Side-chain changes in a nanobody against a ricin B lectin domain

The target is a ricin B lectin domain-containing protein from Streptomyces.

Target sequence: MGFQDGSYRIRNVDSGLVLQLEGASRVRVGPDGPPAPAAARRWRVSAVHSGGGVFHVVSEDNGRRLDVANASTESGARVQVWRANAFGAQEWLVERHLDDPGVVSLVACISGLPLEADGEGRVRQGEDTDSPSQWWRLEPV

Starting nanobody, numbered sequentially along the chain: QLQLVESGGGLVQAGGSMRLSCAASRNIGNGFAGWHRQAPGKQRELVAKIRGEKTRYADSVKGRFTISRDNTKNTVYLQMNSLKVEDTAVYYCAAPDASELYMYWGQGTQVTVSS

Structure prediction before any mutation:
């Protein structure tokens, strides 16, 4: 079954915390509930091209796109939301896990690096270690 | 701009092998490159990726497929062994062009695995 465009909560497998917008541009993981507004915890995931494979991930709070800061190709680069552009820093590949079909890696097209959360709730692209901190559940809302 | 051209596809019997090539019009160095596939009625999926010397594979192809590159030829390869009917798809090469910050795709090459 292919991945469907829609609105999602995006939950980190390691921590159980959800991807959320803080302020205008900062992205982190945090609890799935107050004090974060519901819109800040919802993301519109939609295919860039017919046929899927590459997606935009858009905050439902302010309409900005999940974005690798400065279009960096380096491990550790911060992930934020930013105004829409055509760069691979805002394009994400969904890599499915056969053993758990609800679990994906979100891979930045600019770098080939997966989205990850650290123990302090920061969100970045990092070297692929095949670890639960780099795995996400896309939960339809 | 960056052009990617896939070749090497065709018809193969199950259990067979095939090697795909992706020729880049410019040096893509040790950057990210990936092979993707799209079967009829399915979404395109990442099959294998390479960045520097690090490689990763979709679970469905681990142990059977190998991605590699030859930077002297600006070419990325996908070696496909122990092919299954389920591997039938159009295979696409993709890579970013760092100078323009865009992700580019080849036109695709058909792989058909018959039983």
């Amino acid at each position: 079954m292919g991945f469907q465009d829609g609105s999602y909560r995006i939950r980190n497998v390691d921590s159980g915390l959800v991807l959320q917008l803080e302020g205008a541009s900062r992205v982190r993981v945090g609890p799935d509930g107050p004090p974060a507004p519901a819109a800040a915890r919802r993301w519109r995931v939609s295919a860039v091209h017919s046929g899927g494979g590459v997606f935009h991930v858009v905050s439902e709070d302010n309409g900005r796109r999940l974005d690798v800061a400065n279009a960096s190709t380096e491990s550790g680069a911060r992930v934020q939301v930013w105004r829409a552009n055509a760069f691979g820093a805002q394009e994400w590949l969904v890599e499915r896990h056969l053993d758990d079909p609800g679990v994906v890696s979100l891979v930045a097209c600019i770098s080939g690096l997966p989205l990850e959360a650290d123990g302090e709730g920061r969100v970045r692209q990092g070297e692929d270690t095949d670890s639960p901190s780099q795995w996400w559940r896309l939960e339809p809302v | 701009q960056l052009q990617l051209v896939e070749s090497g596809g065709g018809l193969v019997q199950a259990g067979g092998s095939m090697r795909l090539s992706c020729a880049a019009s410019r040096n893509i160095g040790n950057g990210f490159a990936g092979w993707h596939r799209q079967a009829p009625g399915k979404q395109r999926e990442l099959v294998a990726k390479i960045r520097g010397e690090k490689t990763r594979y979709a679970d469905s192809v681990k142990g059977r497929f190998t991605i590699s590159r030859d930077n002297t030829k600006n070419t990325v390869y996908l070696q496909m062994n122990s092919l299954k009917v389920e591997d039938t798809a159009v295979y696409y090469c993709a890579a970013p062009d760092a100078s323009e910050l865009y992700m580019y795709w080849g036109q695709g090459t058909q792989v058909t695995v018959s039983s």

All structures and effects on binding described here are computational predictions, not measurements.

With tryptophan in place of Met103, in the nanobody's CDR3 loop, predicted affinity drops sharply. Methionine rests against the target's Cys109, whereas the variant has no reliably modelled binding position. The rigid double ring may be too bulky for this spot.

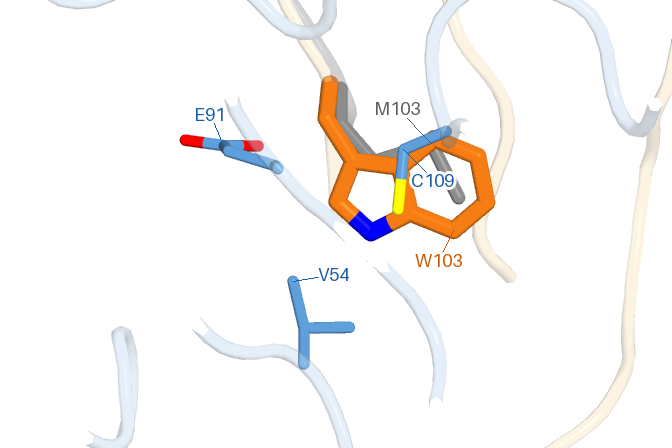
Tryptophan (orange) in place of Met103 (gray), with target residues Val54, Glu91 and Cys109 in blue. Each close-up shows one of several predicted models, with close polar atoms joined by dashes; the text goes by what most predictions agree on, which may be fewer bonds.

The next variant has lysine in place of Arg51, histidine in place of Arg56 and aspartate in place of Met103. Computed affinity is much worse. In the parent sequence, Arg51 of CDR2 forms a salt bridge with the target's Glu127, and Arg56 does so with the target's Asp128 and Asp130. No convincing complex emerges, and the loss cannot be assigned to one mutation.

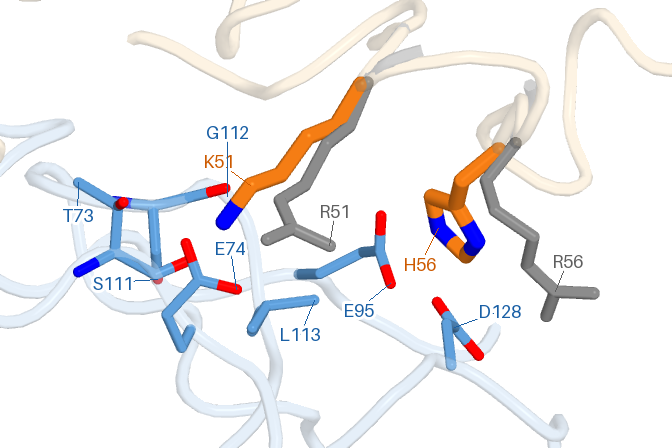
Lysine and histidine in place of Arg51 and Arg56, overlaid on the parent's pose near target Thr73, Ser111 and Asp128.

With only threonine in place of Arg56, expected affinity sinks far below that of the parent sequence. Threonine is short and neutral, so it cannot reproduce the salt bridges to the target's Asp128 and Asp130. The nanobody's placement becomes uncertain, suggesting that this charge pairing helps anchor it.

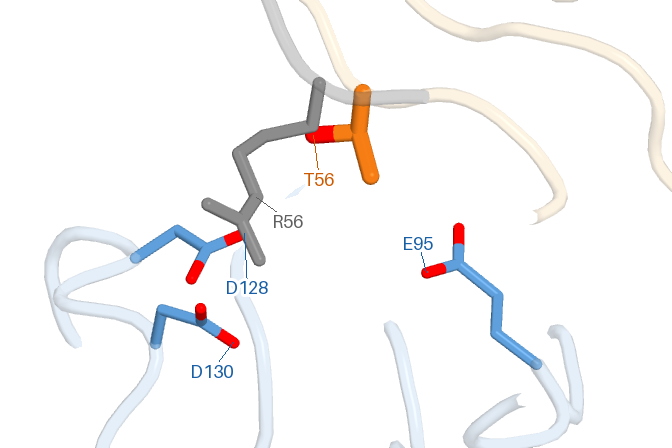
Threonine in place of Arg56, with target Glu95, Asp128 and Asp130.

Combining glycine in place of Arg56, alanine in place of Pro96 and isoleucine in place of Met103 is computed to be strongly negative for binding. Glycine has no side chain to reach the acidic patch, and alanine offers less surface than the proline that lies against the target's Ile110. There is no dependable structure, though losing Arg56 could be explanation enough.

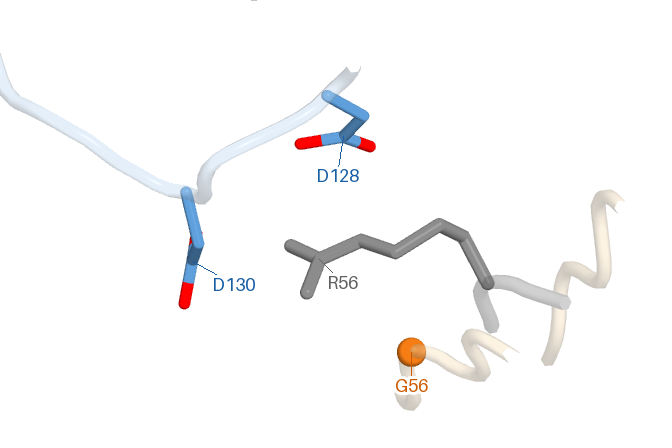
Glycine in place of Arg56, with target Asp128 and Asp130.

Taken alone, phenylalanine in place of Leu101 is predicted to bind more tightly than the parent sequence. Both versions of this CDR3 residue touch the target's Ala71 and Phe87 and share a backbone hydrogen bond with its Gly88. The ring gives up contact with the target's Ile110, but may suit its aromatic neighbor better. Elsewhere, the nanobody's Arg56 gains a salt bridge to target Glu95 and sits less snugly against target Asp130. This variant becomes the parent sequence.

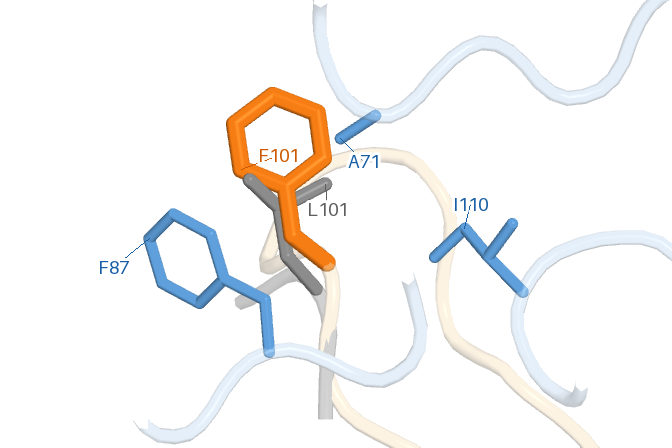
Phenylalanine in place of Leu101, with target Ala71, Phe87 and Ile110.

Together, leucine in place of Phe32, arginine in place of Lys54 and glycine in place of Arg56 push predicted binding steeply downward. Phe32, in CDR1, nestles among the target's Leu93, Cys109, Ser111 and Gly112, and leucine may fill that space less well. But the variant, which cannot be placed with confidence, also lacks the Arg56 salt bridges.

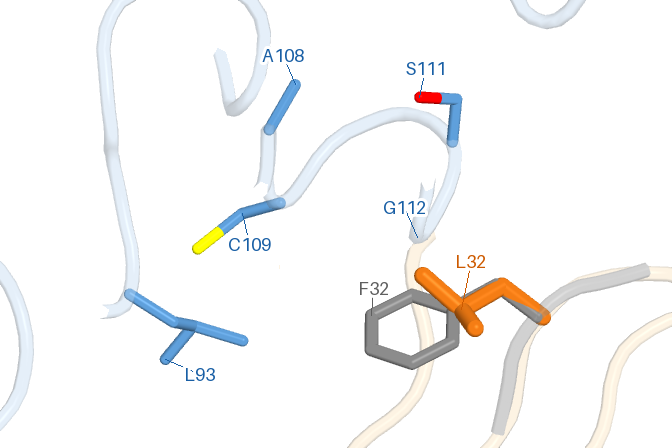
Leucine in place of Phe32, overlaid on the parent's pose near target Leu93, Cys109, Ser111 and Gly112.

Where the nanobody has glutamine in place of Lys49, tryptophan in place of Tyr102 and valine in place of Met103, modelled affinity plunges. Lys49, in CDR2, pairs with the target's Glu95 and Asp128, while Tyr102 lies against the target's Ala86 and Phe87. Neutral glutamine cannot form salt bridges, but without a trustworthy complex the CDR3 mutations remain equally suspect.

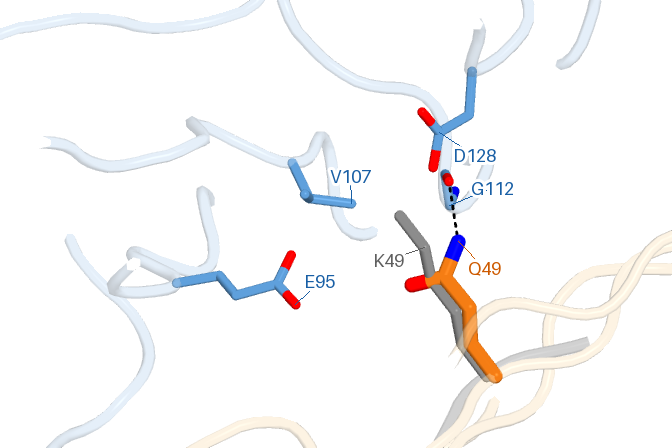
Glutamine in place of Lys49, with target Glu95, Gly112 and Asp128.

Another variant carries threonine in place of Phe32, asparagine in place of Lys54 and tryptophan in place of Ala98. Predicted affinity worsens greatly, with no clear binding position. In the parent sequence, Lys54 only grazes the target's Asp128, as Ala98 does its Thr73. Losing the Phe32 ring is the most visible cost, though light contact does not clear the other two mutations.

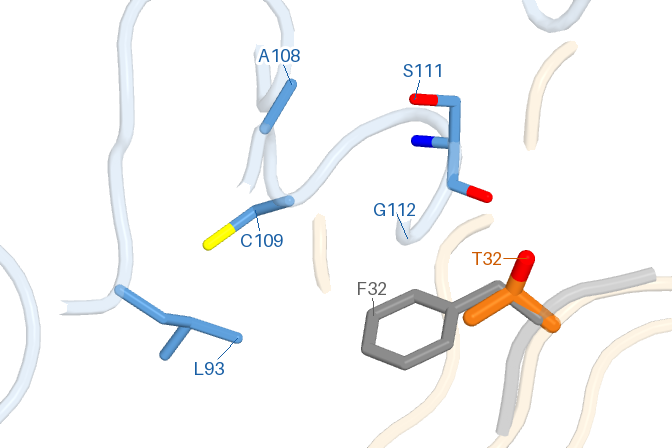
Threonine in place of Phe32, overlaid on the parent's pose near target Leu93, Cys109 and Ser111.

With lysine in place of Phe101, arginine in place of Tyr102 and tryptophan in place of Met103, expected affinity falls far below the parent's. Lys101 keeps the contacts with target Ala71, Phe87 and Gly88 and adds Ile110, while Arg102 only skims the surface. Trp103 still meets target Cys109, but the nanobody's Phe32 loses its hold on target Leu93 and Cys109, and its Gln43 loses a hydrogen bond to target Phe3. One reading is that tryptophan crowds the patch it shares with Phe32.

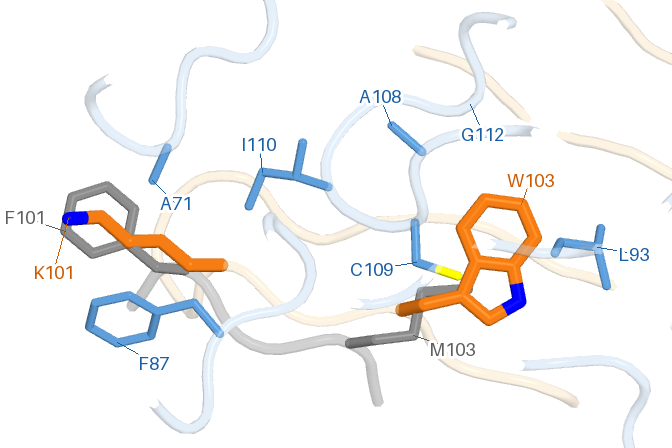
Lysine and tryptophan in place of Phe101 and Met103, with target Ala71, Phe87, Leu93 and Cys109.

For threonine in place of Arg56, phenylalanine in place of Pro96 and leucine in place of Phe101, the computed outcome is negative for binding. The nanobody docks differently, with Thr56 against target Leu98, and Phe96 and Leu101 both against target Val54 and Cys109. These hydrophobic contacts apparently do not make up for the lost salt bridges and backbone hydrogen bond.

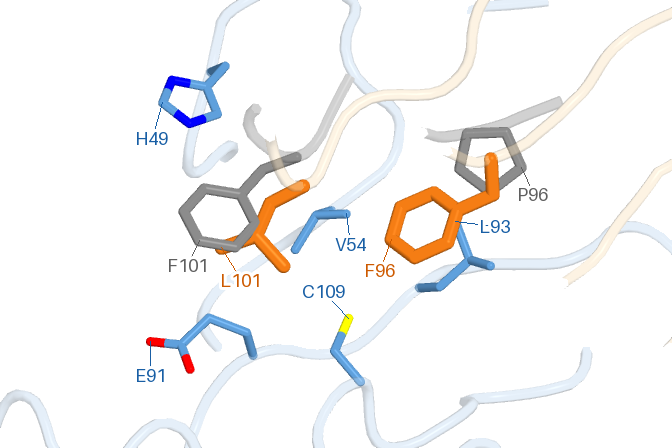
Phenylalanine and leucine in place of Pro96 and Phe101, with the parent overlaid on the new pose near target Val54, Leu93 and Cys109.

Taken as a set, asparagine in place of Lys54, histidine in place of Arg56 and threonine in place of Phe101 are predicted to loosen binding greatly. Histidine is shorter than arginine and mostly uncharged, a poor partner for the target's acidic patch, and threonine offers little surface to its Ala71 and Phe87. The modelled complex is too uncertain to show which matters more.

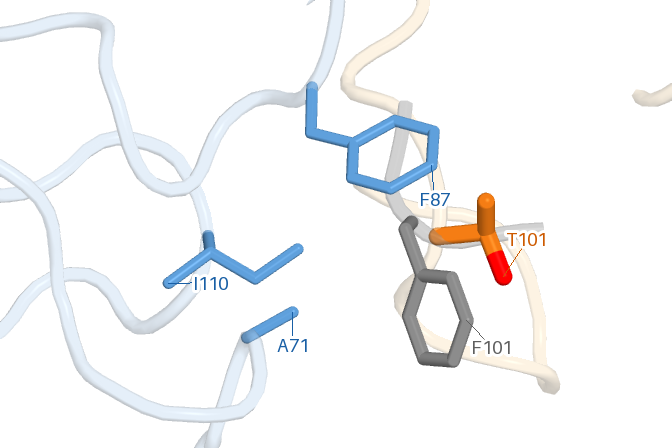
Threonine in place of Phe101, overlaid on the parent's pose near target Ala71, Phe87 and Ile110.

Tryptophan in place of Met103, now in the parent sequence carrying Phe101, drives predicted binding far downward. As before, methionine's contact with target Cys109 gives way to an unreliable placement. Phenylalanine at 101 evidently does not help the interface accommodate this large ring.

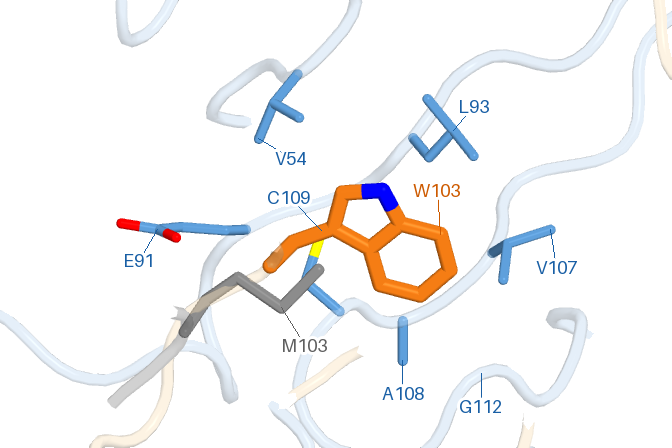
Tryptophan in place of Met103, with target Val54, Leu93 and Cys109.

With threonine in place of Phe32, tyrosine in place of Arg51 and leucine in place of Phe101, computed affinity tumbles. The variant removes the ring that meets target Leu93 and the charge that meets target Glu127, and it undoes the earlier gain at 101. It has no well-defined complex, and all three mutations may contribute.

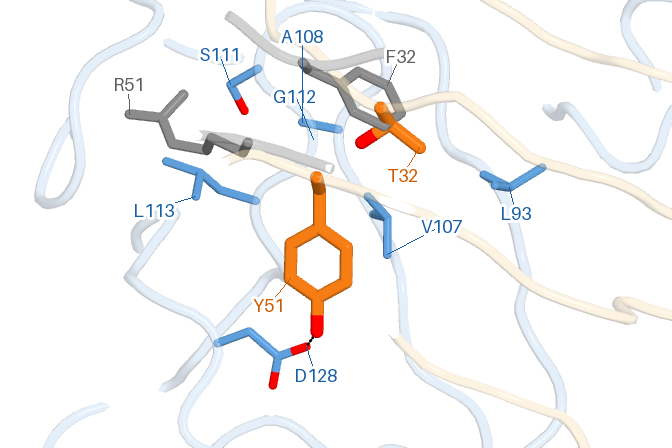
Threonine and tyrosine in place of Phe32 and Arg51, with target Leu93, Ser111 and Leu113.

Next comes tyrosine in place of Arg51 by itself. Predicted affinity is far worse, and the binding position is unresolved. Besides pairing with the target's Glu127, arginine lies along its Leu113 and hydrogen-bonds to the backbone of its Thr73 and Ser111. A stiff, neutral ring with one hydroxyl probably cannot do all these jobs.

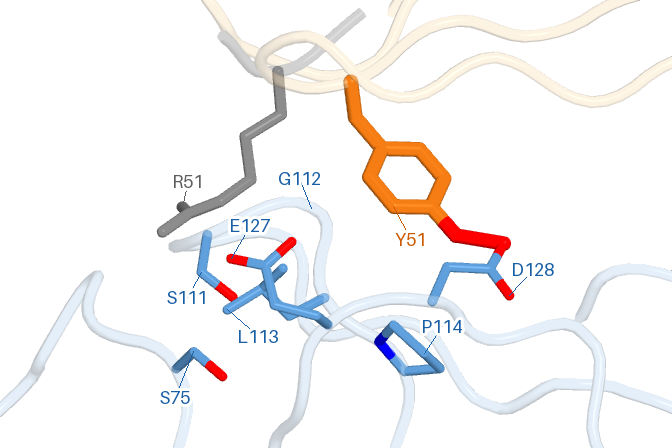
Tyrosine in place of Arg51, with target Ser111, Leu113 and Glu127.

With histidine in place of Lys54, expected affinity lands far below that of the parent sequence. This CDR2 lysine only brushes the target's Asp128, and the variant yields no dependable structure, so the contacts do not explain so large a loss.

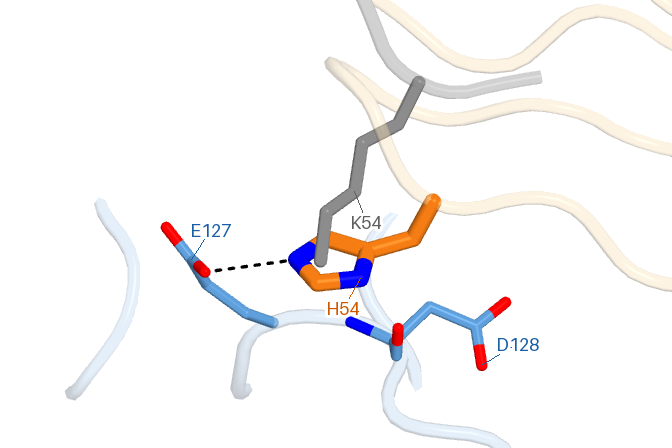
Histidine in place of Lys54, with target Glu127 and Asp128.

For lysine in place of Phe101, arginine in place of Tyr102 and phenylalanine in place of Met103, the computed outcome is strongly positive for binding. Lys101 keeps the backbone bond to target Gly88 and lies against target Ala71 and Phe87, presumably through its hydrocarbon stem. Arg102 touches the target more lightly than tyrosine does, and Phe103 takes over the contact with target Cys109.

This variant differs from the earlier Lys101, Arg102 and Trp103 combination only at 103, so in this setting phenylalanine is far preferable to tryptophan. A single ring seems to fit without dislodging the nanobody's Phe32. No variant isolates which mutation supplies the gain over the parent sequence, and all three are carried forward.

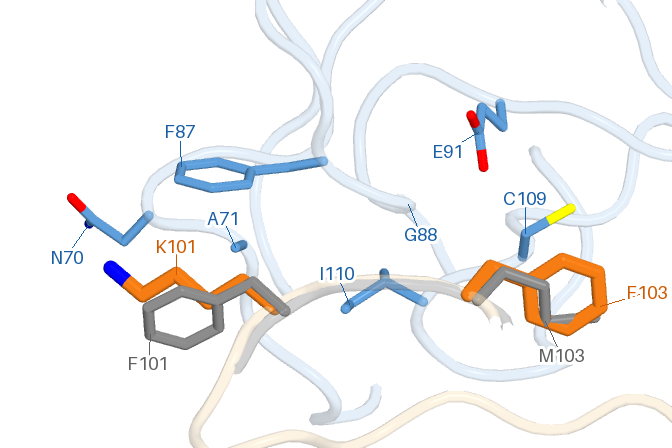
Lysine and phenylalanine in place of Phe101 and Met103, with target Ala71, Phe87, Gly88 and Cys109.

A variant with glutamate in place of Arg51, serine in place of Arg56 and tyrosine in place of Phe103 is predicted to bind far less tightly than the new parent sequence. Tyr103 stays against target Cys109, but Glu51 loses the hydrogen bonds to target Thr73 and Ser111, and Ser56 forms no salt bridges. The nanobody's Lys49 also loses its hydrogen bond to target Gly112. Trading two positive charges for a negative one beside an acidic surface is the likely cause.

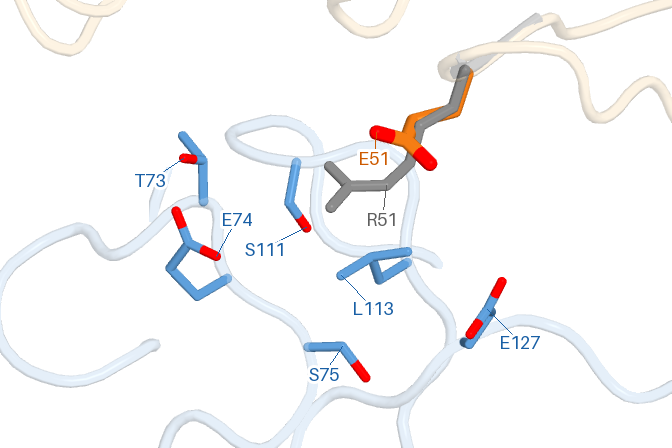
Glutamate in place of Arg51, with target Thr73, Ser111, Leu113 and Glu127.

The best design overall has lysine in place of Leu101, arginine in place of Tyr102 and phenylalanine in place of Met103. Its interface is confidently modelled, and its predicted binding is far better than that of the starting nanobody.

Final sequence: QLQLVESGGGLVQAGGSMRLSCAASRNIGNGFAGWHRQAPGKQRELVAKIRGEKTRYADSVKGRFTISRDNTKNTVYLQMNSLKVEDTAVYYCAAPDASEKRFYWGQGTQVTVSS

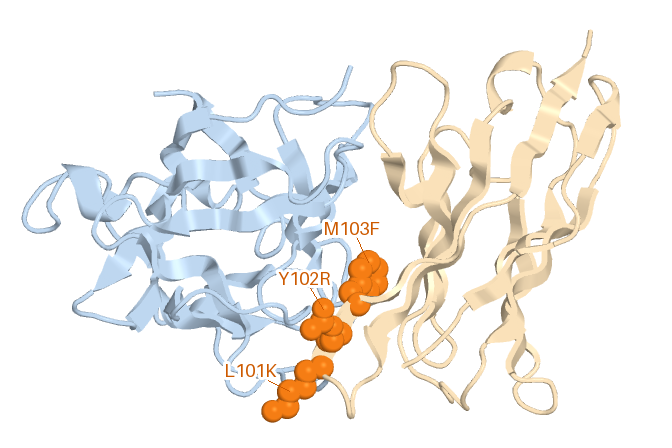
The final complex, with the target pale blue, the nanobody pale orange and the side chains that differ from the start as orange spheres.

Against this target, the predictions favor long, positively charged side chains in CDR2. Lys49 and Arg56 engage the target's acidic patch of Glu95, Asp128 and Asp130, while Arg51 bonds to the target backbone at Thr73 and Ser111. Every variant that replaces one of them fares worse, although only Arg51 and Arg56 are tested singly. Lys54 also appears worth keeping, despite making little contact.

The target's surface around Leu93, Cys109 and Ile110 favors nonpolar partners of the proper size, supplied here by phenylalanine at 32 and 103 and proline at 96. Position 101 suits a side chain with enough hydrocarbon to cover target Ala71 and Phe87 while its backbone bonds to target Gly88, and close packing at 102 seems dispensable. The nanobody's framework adds contacts through residues such as Gln38, Arg44 and Trp105, which no variant tests. The changes to avoid, according to the predictions, are tryptophan at 103, loss of positive charge in CDR2 and, less certainly, a smaller side chain at 32.